Editing a nanobody against a LexA family protein

The target was a LexA family protein from Gammaproteobacteria: RTRPSTSCVRAAGLSMINAGINDGAILVVDRSLTARHGSIVVALVDGEFTVKILHTYPELLLMPSNPAYKPIRVNPESLEIWGVVTFALNQFSHVHAR

The starting nanobody, numbered sequentially along its chain: EVQLVESGGGLVQAGDSLRLSCTASGRTRGLAIAAWFRQAPGKEREFVSVIRLEDGSTDYADSVRGRFSISADSAKNTVYLQMNSLKPEDTAVYYCAVNQFDPGPNSRISEMYRHWGQGTQVTVSS

Predicted structure:
Amino acid sequence: RTRPSTSCVRAAGLSMINAGINDGAILVVDRSLTARHGSIVVALVDGEFTVKILHTYPELLLMPSNPAYKPIRVNPESLEIWGVVTFALNQFSHVHAR
Amino acid sequence: EVQLVESGGGLVQAGDSLRLSCTASGRTRGLAIAAWFRQAPGKEREFVSVIRLEDGSTDYADSVRGRFSISADSAKNTVYLQMNSLKPEDTAVYYCAVNQFDPGPNSRISEMYRHWGQGTQVTVSS
């Protein structure tokens, strides 16, 4: 039985703010999409989930979209791609409620 | 984890054909790319061919271009390497490798691949 490939997760932190992903945003994640250079991914690195931009060259990095944060160097053995982020839903209920 | 099992190797004569298979099991969701590498005794593992699983695009080492063909059957989680016009210099252990991400320009680099099979021997006699 095929299950839907799309899941929702909540973003935490500010490392992706320049990609339009606010703290607390709901991420729509497609677990069947191919991750490639430039994909925004939900990844598991050393047992911890993170949301970053995957860079595969010149070296393998998980890149923030916020200059206040540093890239994370990873190697293939420690990197698991959980899914590719397709949409971010930022909450504006305190401004645009109703 | 992903487990990979290669099969289809054997002893053949120069000019013969063989088809290798690589079947993936376990956590196979999101596999993006599959490749074949080979290693002759005393030599370094070398790139043979790669296929991108999303769009089916392929690439080949110059030494096999025009003779080998890589393909995939996603319903069976299986990648194939059709090897035609085999030469004694094709003698090696052939390994399949896969990733959950596409390394792009680095897809020929063996160190970019997380999951590997145990290999299948191909021996081409003259």
């Amino acid at each position: 039985r095929t299950r839907p490939s799309t899941s929702c997760v909540r973003a935490a932190g500010l490392s992706m703010i320049n990609a339009g992903i606010n703290d607390g945003a709901i991420l729509v994640v497609d677990r069947s999409l191919t991750a490639r250079h430039g994909s925004i991914v939900v990844a598991l690195v050393d047992g911890e989930f993170t949301v970053k931009i995957l860079h595969t060259y010149p070296e393998l990095l998980l890149m923030p979209s916020n200059p206040a944060y540093k890239p994370i160097r990873v190697n293939p053995e420690s990197l698991e791609i959980w899914g590719v982020v397709t949409f971010a839903l930022n909450q504006f209920s305190h401004v645009h409620a109703r | 984890e992903v487990q990979l099992v290669e099969s289809g190797g054997g002893l053949v004569q120069a000019g013969d054909s063989l088809r290798l298979s690589c079947t993936a099991s376990g956590r196979t969701r999101g596999l993006a790319i599959a490749a074949w590498f080979r290693q002759a005794p005393g030599k370094e593992r070398e790139f043979v061919s790669v296929i991108r699983l999303e769009d089916g695009s392929t690439d080949y080492a110059d030494s096999v271009r025009g003779r080998f063909s890589i393909s995939a059957d996603s319903a069976k989680n299986t990648v194939y390497l059709q090897m035609n016009s085999l030469k004694p210099e094709d003698t090696a252990v052939y390994y399949c490798a896969v990733n959950q991400f596409d390394p792009g320009p680095n897809s020929r680099i063996s160190e970019m691949y997380r999951h590997w099979g145990q290999g299948t021997q191909v021996t081409v006699s003259s």

All structures and outcomes were computed rather than measured, with each edit judged by comparing predicted interfaces.

Trial 1. The E111G variant was built from the starting design, and it was predicted to be the stronger binder. In CDR3, Glu111 had only grazed the target's Pro76, as did the glycine. Elsewhere, the binder's Arg29 settled against target Ser5, and its Gln100 gained a hydrogen bond to the backbone of target Ile81. Shedding a negative charge or freeing the loop may have helped. This variant became the current lead.

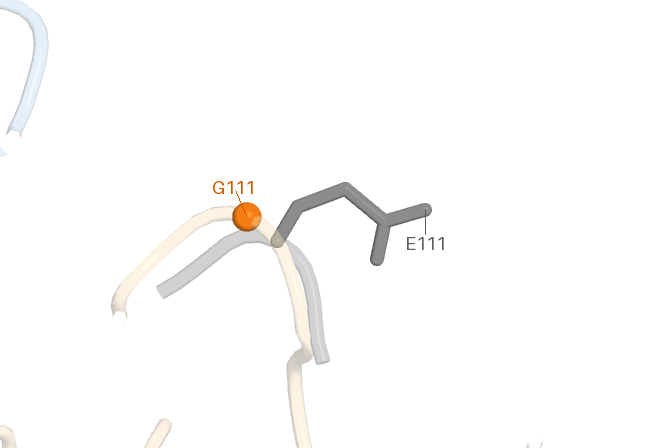
E111G is shown with the old side chain in gray and the new in orange; target residues, blue in these close-ups, are too distant to be drawn here. Throughout, dashed lines are the polar contacts of just the one model drawn; the text goes by what most predictions agree on, which may be fewer bonds.

Trial 2. What G111R did to predicted binding was leave it about as it was. Arginine, like glycine, merely brushed target Pro76, while the binder's Arg114 stopped resting against that proline. The added positive charge found no partner, and Gly111 stayed.

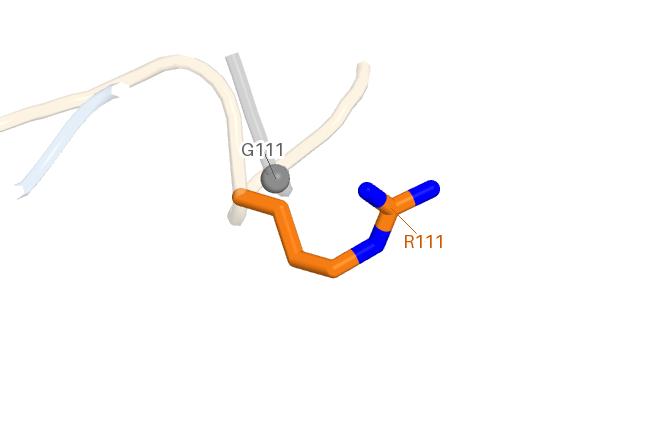
G111R is shown with no target residue near enough to draw.

Trial 3. F101V versus the current lead gave a large predicted advantage to the lead. Phe101, in CDR3, had nestled among the target's Ala35, Leu54, Thr56, Leu60, Leu79 and Ile81, a mostly hydrophobic patch. With valine, the complex could not be modelled reliably. So short a side chain probably could not span that surface.

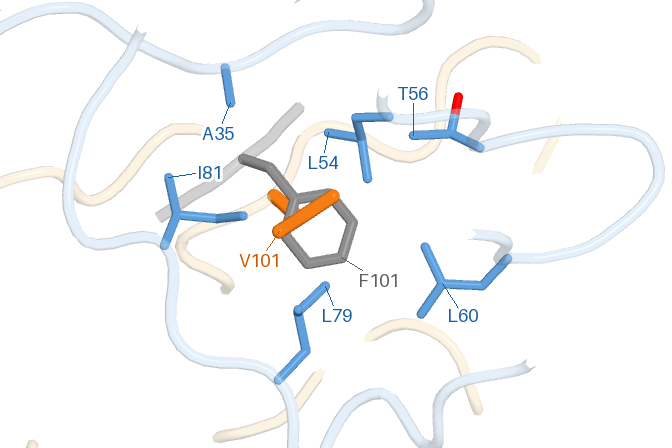
F101V is shown with target Ala35, Leu54, Thr56, Leu60, Leu79 and Ile81.

Trial 4. Predicted binding after G111Y was on par with that of the current lead. Tyrosine lay against target Pro76, which glycine had hardly reached. Aromatic rings often pair well with proline, but this contact brought no clear benefit, and the edit was set aside.

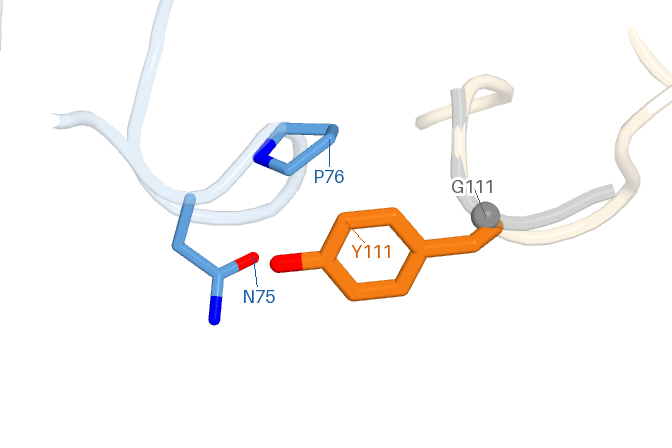
G111Y is shown with target Asn75 and Pro76.

Trial 5. The N106W variant, made from the current lead, was predicted to be by far the weaker binder. Asn106, in CDR3, had hydrogen-bonded to the backbone of target Thr56, and the variant had no dependable placement on the target. A bulky indole probably could not reproduce the small amide's bond in the space available.

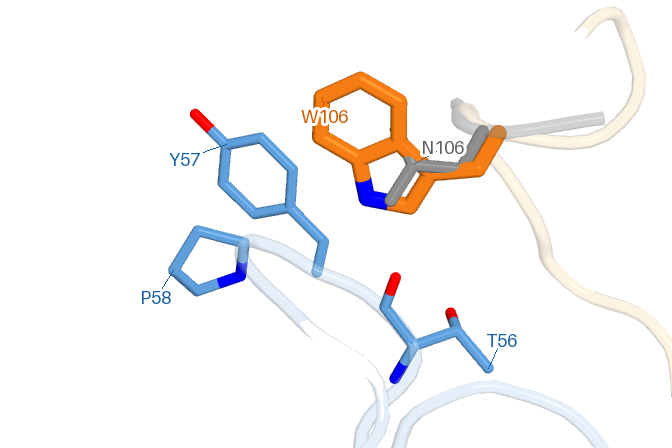
N106W is shown with target Thr56, Tyr57 and Pro58.

Trial 6. The predicted effect of F101I was to weaken binding greatly. The phenyl ring's contacts around target Leu54, Leu60, Leu79 and Ile81 gave way to an uncertain binding arrangement. Isoleucine, like valine, is hydrophobic but branches close to the backbone, so the patch seemed to need a ring's reach and flat shape.

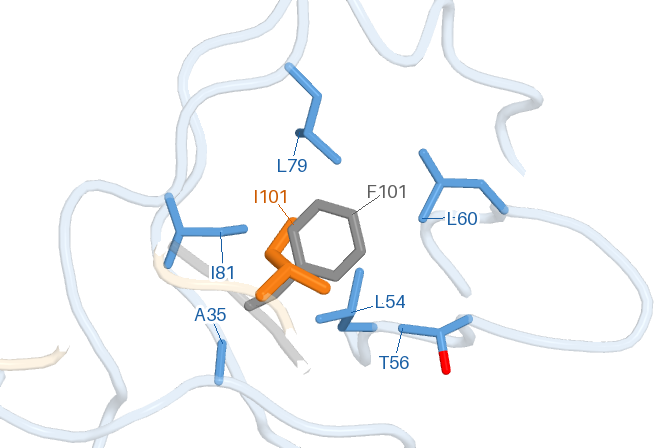
F101I is shown with target Ala35, Leu54, Thr56, Leu60, Leu79 and Ile81.

Trial 7. Between G111L and the current lead, the predicted advantage went to the lead. Glycine had made only glancing contact with target Pro76, yet with leucine the binder could not be positioned with confidence. Bulk alone was an unlikely cause, since arginine and tyrosine had been tolerated. The contacts left this result unexplained.

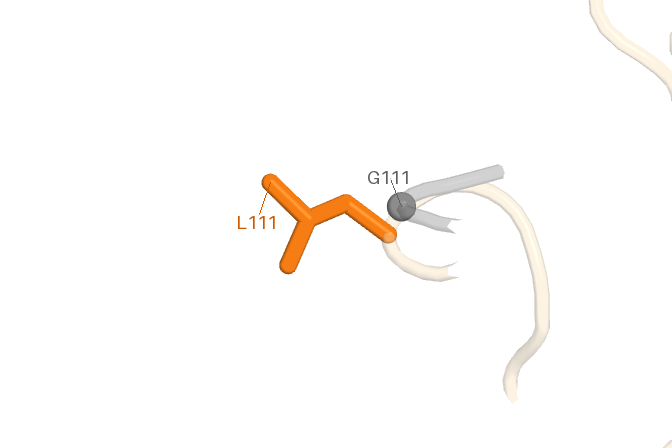
G111L is shown without target residues, as none is close enough.

Trial 8. Modelled binding after M112L was worse than that of the current lead. Met112, in CDR3, had leaned on target Thr56 and Leu60, whereas the leucine variant gave no trustworthy complex. Methionine's flexible, unbranched chain may have fitted this surface in a way that branched leucine could not.

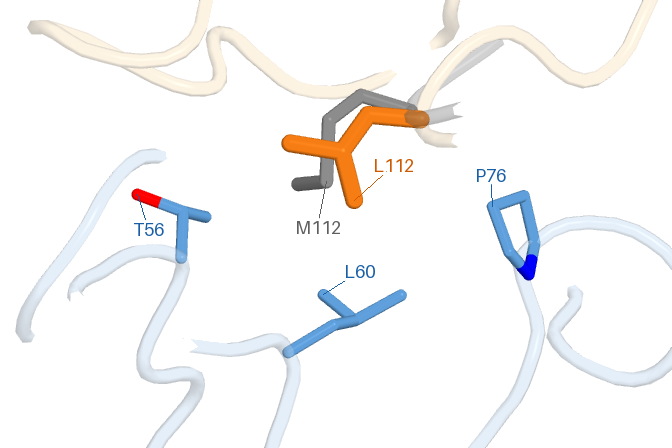
M112L is shown with target Thr56, Leu60 and Pro76.

Trial 9. Built from the current lead, the A32G variant was predicted to be much the stronger binder. In CDR1, Ala32 had rested on target Thr34, and glycine instead hydrogen-bonded to it through its own backbone. The binder's Gly30 also bonded to Thr34, and its Gln100 paired main chain to main chain with target Ala35. Binder Arg27 no longer sat near the like-charged target Arg31. Removing the methyl group probably let the backbones approach more closely. The current lead now carried E111G and A32G.

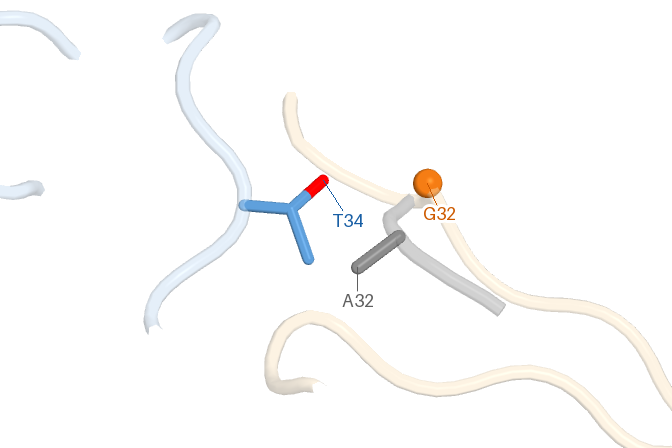
A32G is shown with target Thr34.

Trial 10. What R114H did to computed binding was weaken it. Arg114, in CDR3, had lain against target Pro76 and hydrogen-bonded to the backbones of Pro76, Glu77 and Leu79. Histidine kept most of this, but only touched Glu77 without bonding to it. Binder Arg27 moved back near target Arg31, which binder Arg29 stopped contacting. A shorter, largely neutral side chain may have been a poorer partner for backbone carbonyls.

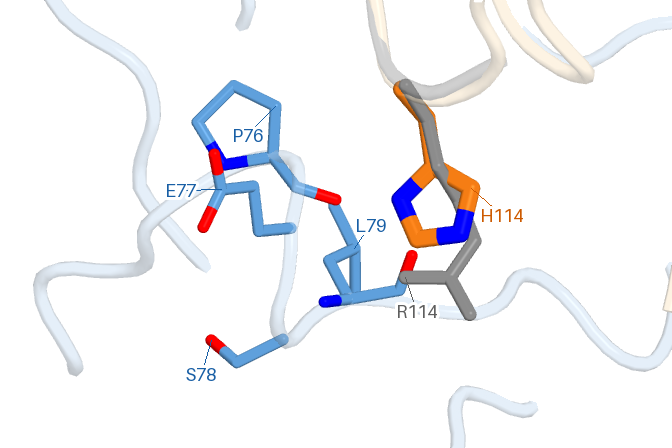
R114H is shown with target Pro76, Glu77, Ser78 and Leu79.

Trial 11. D102G against the current lead came out heavily in the lead's favor in the prediction. The backbone of Asp102, in CDR3, had hydrogen-bonded to that of target Ala35, and the variant's position on the target was uncertain. Glycine could in principle make the same bond, so the aspartate may have been holding the loop in shape.

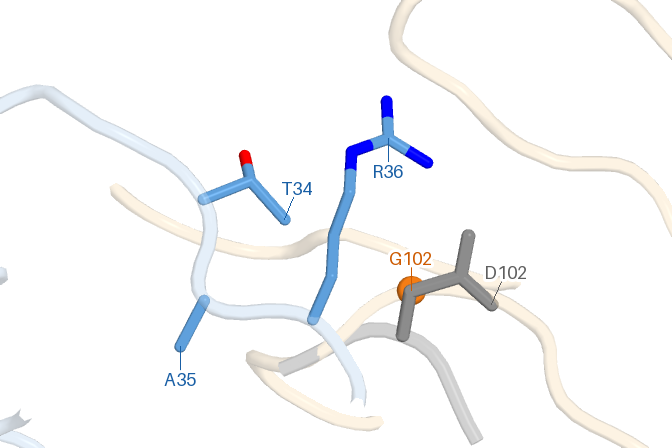
D102G is shown with target Thr34, Ala35 and Arg36.

Trial 12. Predicted binding after P103L was far worse than that of the current lead. The backbone of Pro103, in CDR3, had hydrogen-bonded to target Thr56, which leucine scarcely reached. The binder's Gly30 and Gly32 lost their bonds to Thr34, and its Gln100 lost its bond to Ala35. Added packing of binder Phe101 on Ile81 and Asp102 on Arg36 did not compensate. Proline's rigidity probably helped set the whole interface in place.

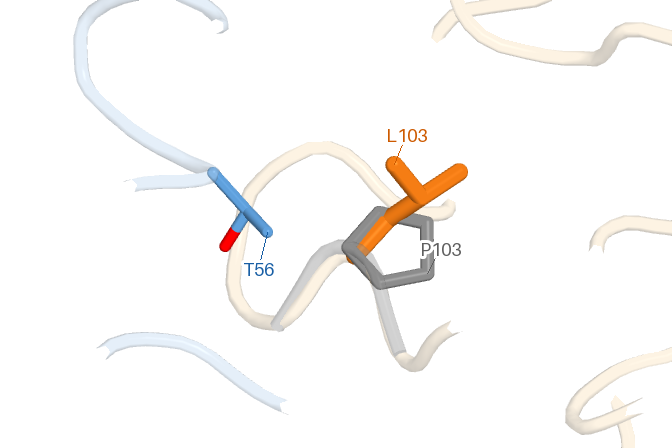
P103L is shown with target Thr56.

Trial 13. The Y113I variant of the current lead was expected to be a much weaker binder. Both tyrosine and isoleucine, in CDR3, only skimmed target Pro76. However, the binder's bonds from Gly32 to Thr34 and from Gln100 to Ala35 disappeared, as did its Arg29 contact with Arg31. Binder Arg27 gained backbone partners in target Ile81 and Trp82, but came near Arg31. Tyr113 may have supported the binding loops from within the nanobody.

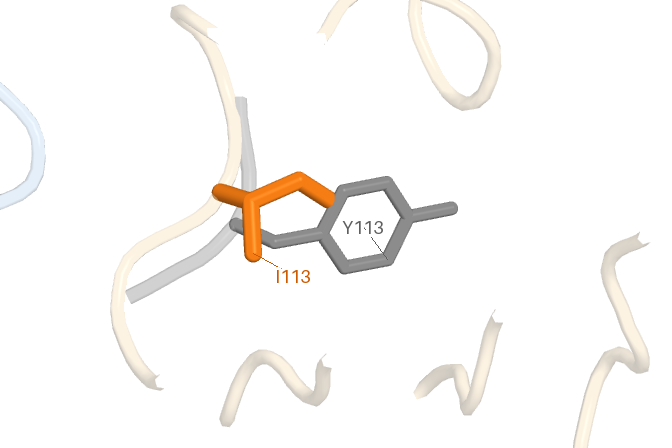
Y113I is shown with no target residue within drawing range.

Trial 14. The predicted effect of R114K was to strengthen binding. Lysine kept the packing on target Pro76 and the hydrogen bond to the Leu79 backbone, but lacked arginine's bonds to Pro76 and Glu77. Binder Arg27 also approached target Arg31, so the contacts did not explain the gain. Taken with histidine, the result suggested a preference for a long, positive side chain. R114K joined the current lead.

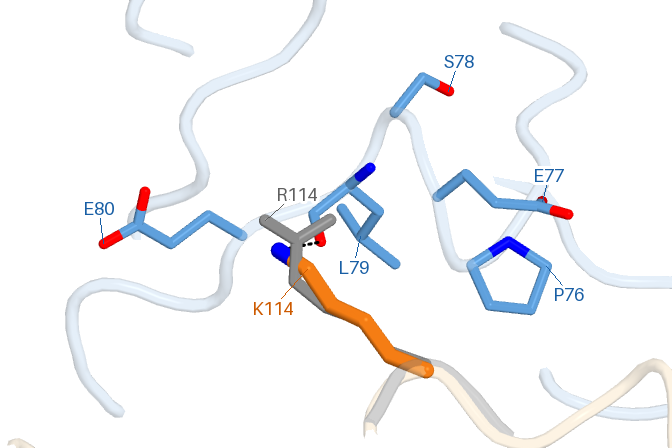
R114K is shown with target Pro76, Glu77, Ser78, Leu79 and Glu80.

Trial 15. Q100H versus the current lead gave the predicted advantage to the variant. In CDR3, histidine retained the main-chain bond to target Ala35 but gave up glutamine's hydrogen bond and packing with Ile81. Meanwhile, binder Arg27 lay against target Trp82 and bonded to its backbone, although binder Arg29 neared the like-charged Arg3. The benefit may have come indirectly, through Arg27. The current lead took on Q100H.

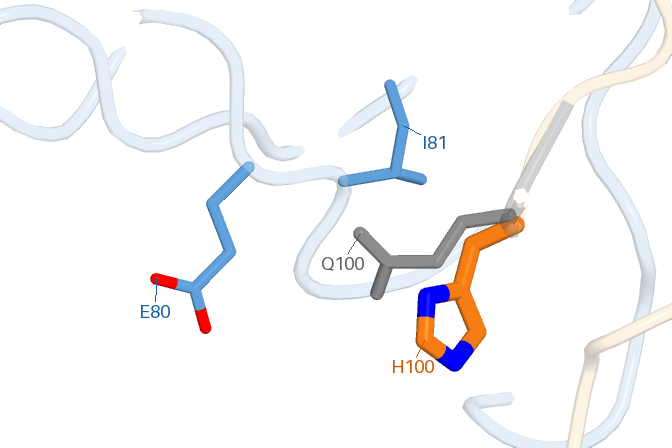
Q100H is shown with target Glu80 and Ile81.

Trial 16. Modelled binding after P103Q fell far below that of the current lead. Glutamine hardly met target Thr56, and proline's backbone bond to it was gone. The binder also lost the bonds from Gly30 to target Ser32 and from Gly32 to Thr34. Polar glutamine thus fared like nonpolar leucine, which pointed again to proline's control of loop shape.

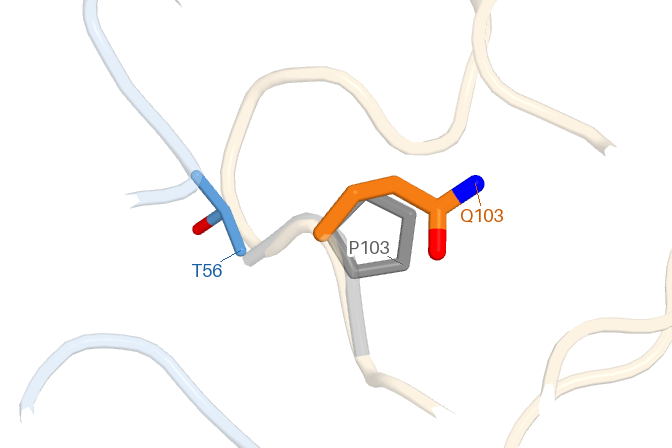
P103Q is shown with target Thr56.

Trial 17. The F101Y variant, built from the current lead, was predicted to be neither clearly stronger nor weaker. Tyrosine preserved the packing on target Ala35, Leu54, Leu60, Leu79 and Ile81, losing only Thr56. This supported the idea that an aromatic ring mattered here, while the hydroxyl added no evident benefit. Phe101 was retained.

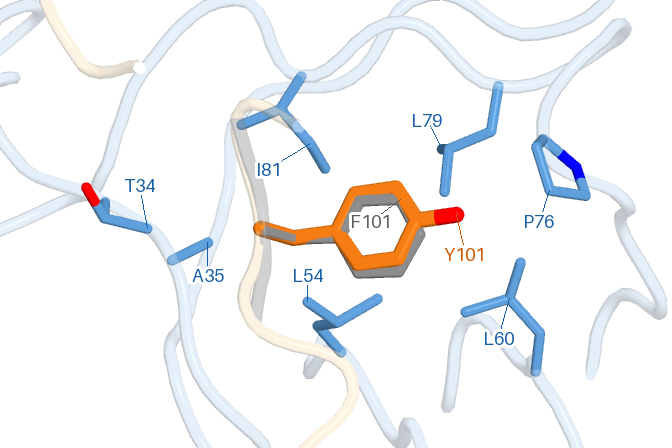
F101Y is shown with target Thr34, Ala35, Leu54, Leu60, Pro76, Leu79 and Ile81.

The best design overall came from trial 15 and carried A32G, Q100H, E111G and R114K. It was predicted to bind far better than the start, with a confidently modelled interface in which Lys114 bonded to the backbones of target Pro76 and Glu77 as well as Leu79.

Its sequence was: EVQLVESGGGLVQAGDSLRLSCTASGRTRGLGIAAWFRQAPGKEREFVSVIRLEDGSTDYADSVRGRFSISADSAKNTVYLQMNSLKPEDTAVYYCAVNHFDPGPNSRISGMYKHWGQGTQVTVSS

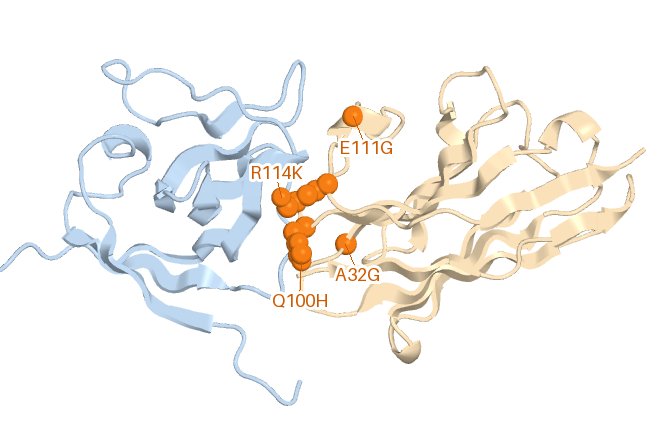
The whole final complex is shown with the target in pale blue, the binder in pale orange and the side chains that differ from the start as orange spheres.

For this target, the predictions favored an aromatic ring at binder position 101, covering the patch around target Leu54, Leu60, Leu79 and Ile81, with flexible Met112 against Thr56 and Leu60. Much of the remaining interface relied on backbone hydrogen bonds. Small Gly30 and Gly32 met target Thr34, His100 and Asp102 met Ala35, and Pro103 and Asn106 met Thr56, while binder Pro105 rested on Tyr57. Lysine did best at 114, facing the target backbone from Pro76 to Leu79, and binder Arg27 reached Ile81 and Trp82. At 111, glycine was enough.

The predictions argued against branched aliphatic side chains at 101 and 112, glutamate or leucine at 111, tryptophan at 106 and histidine at 114. They also favored keeping Asp102, Pro103 and Tyr113, which appeared to shape the binding loops even though their side chains made little contact with the target.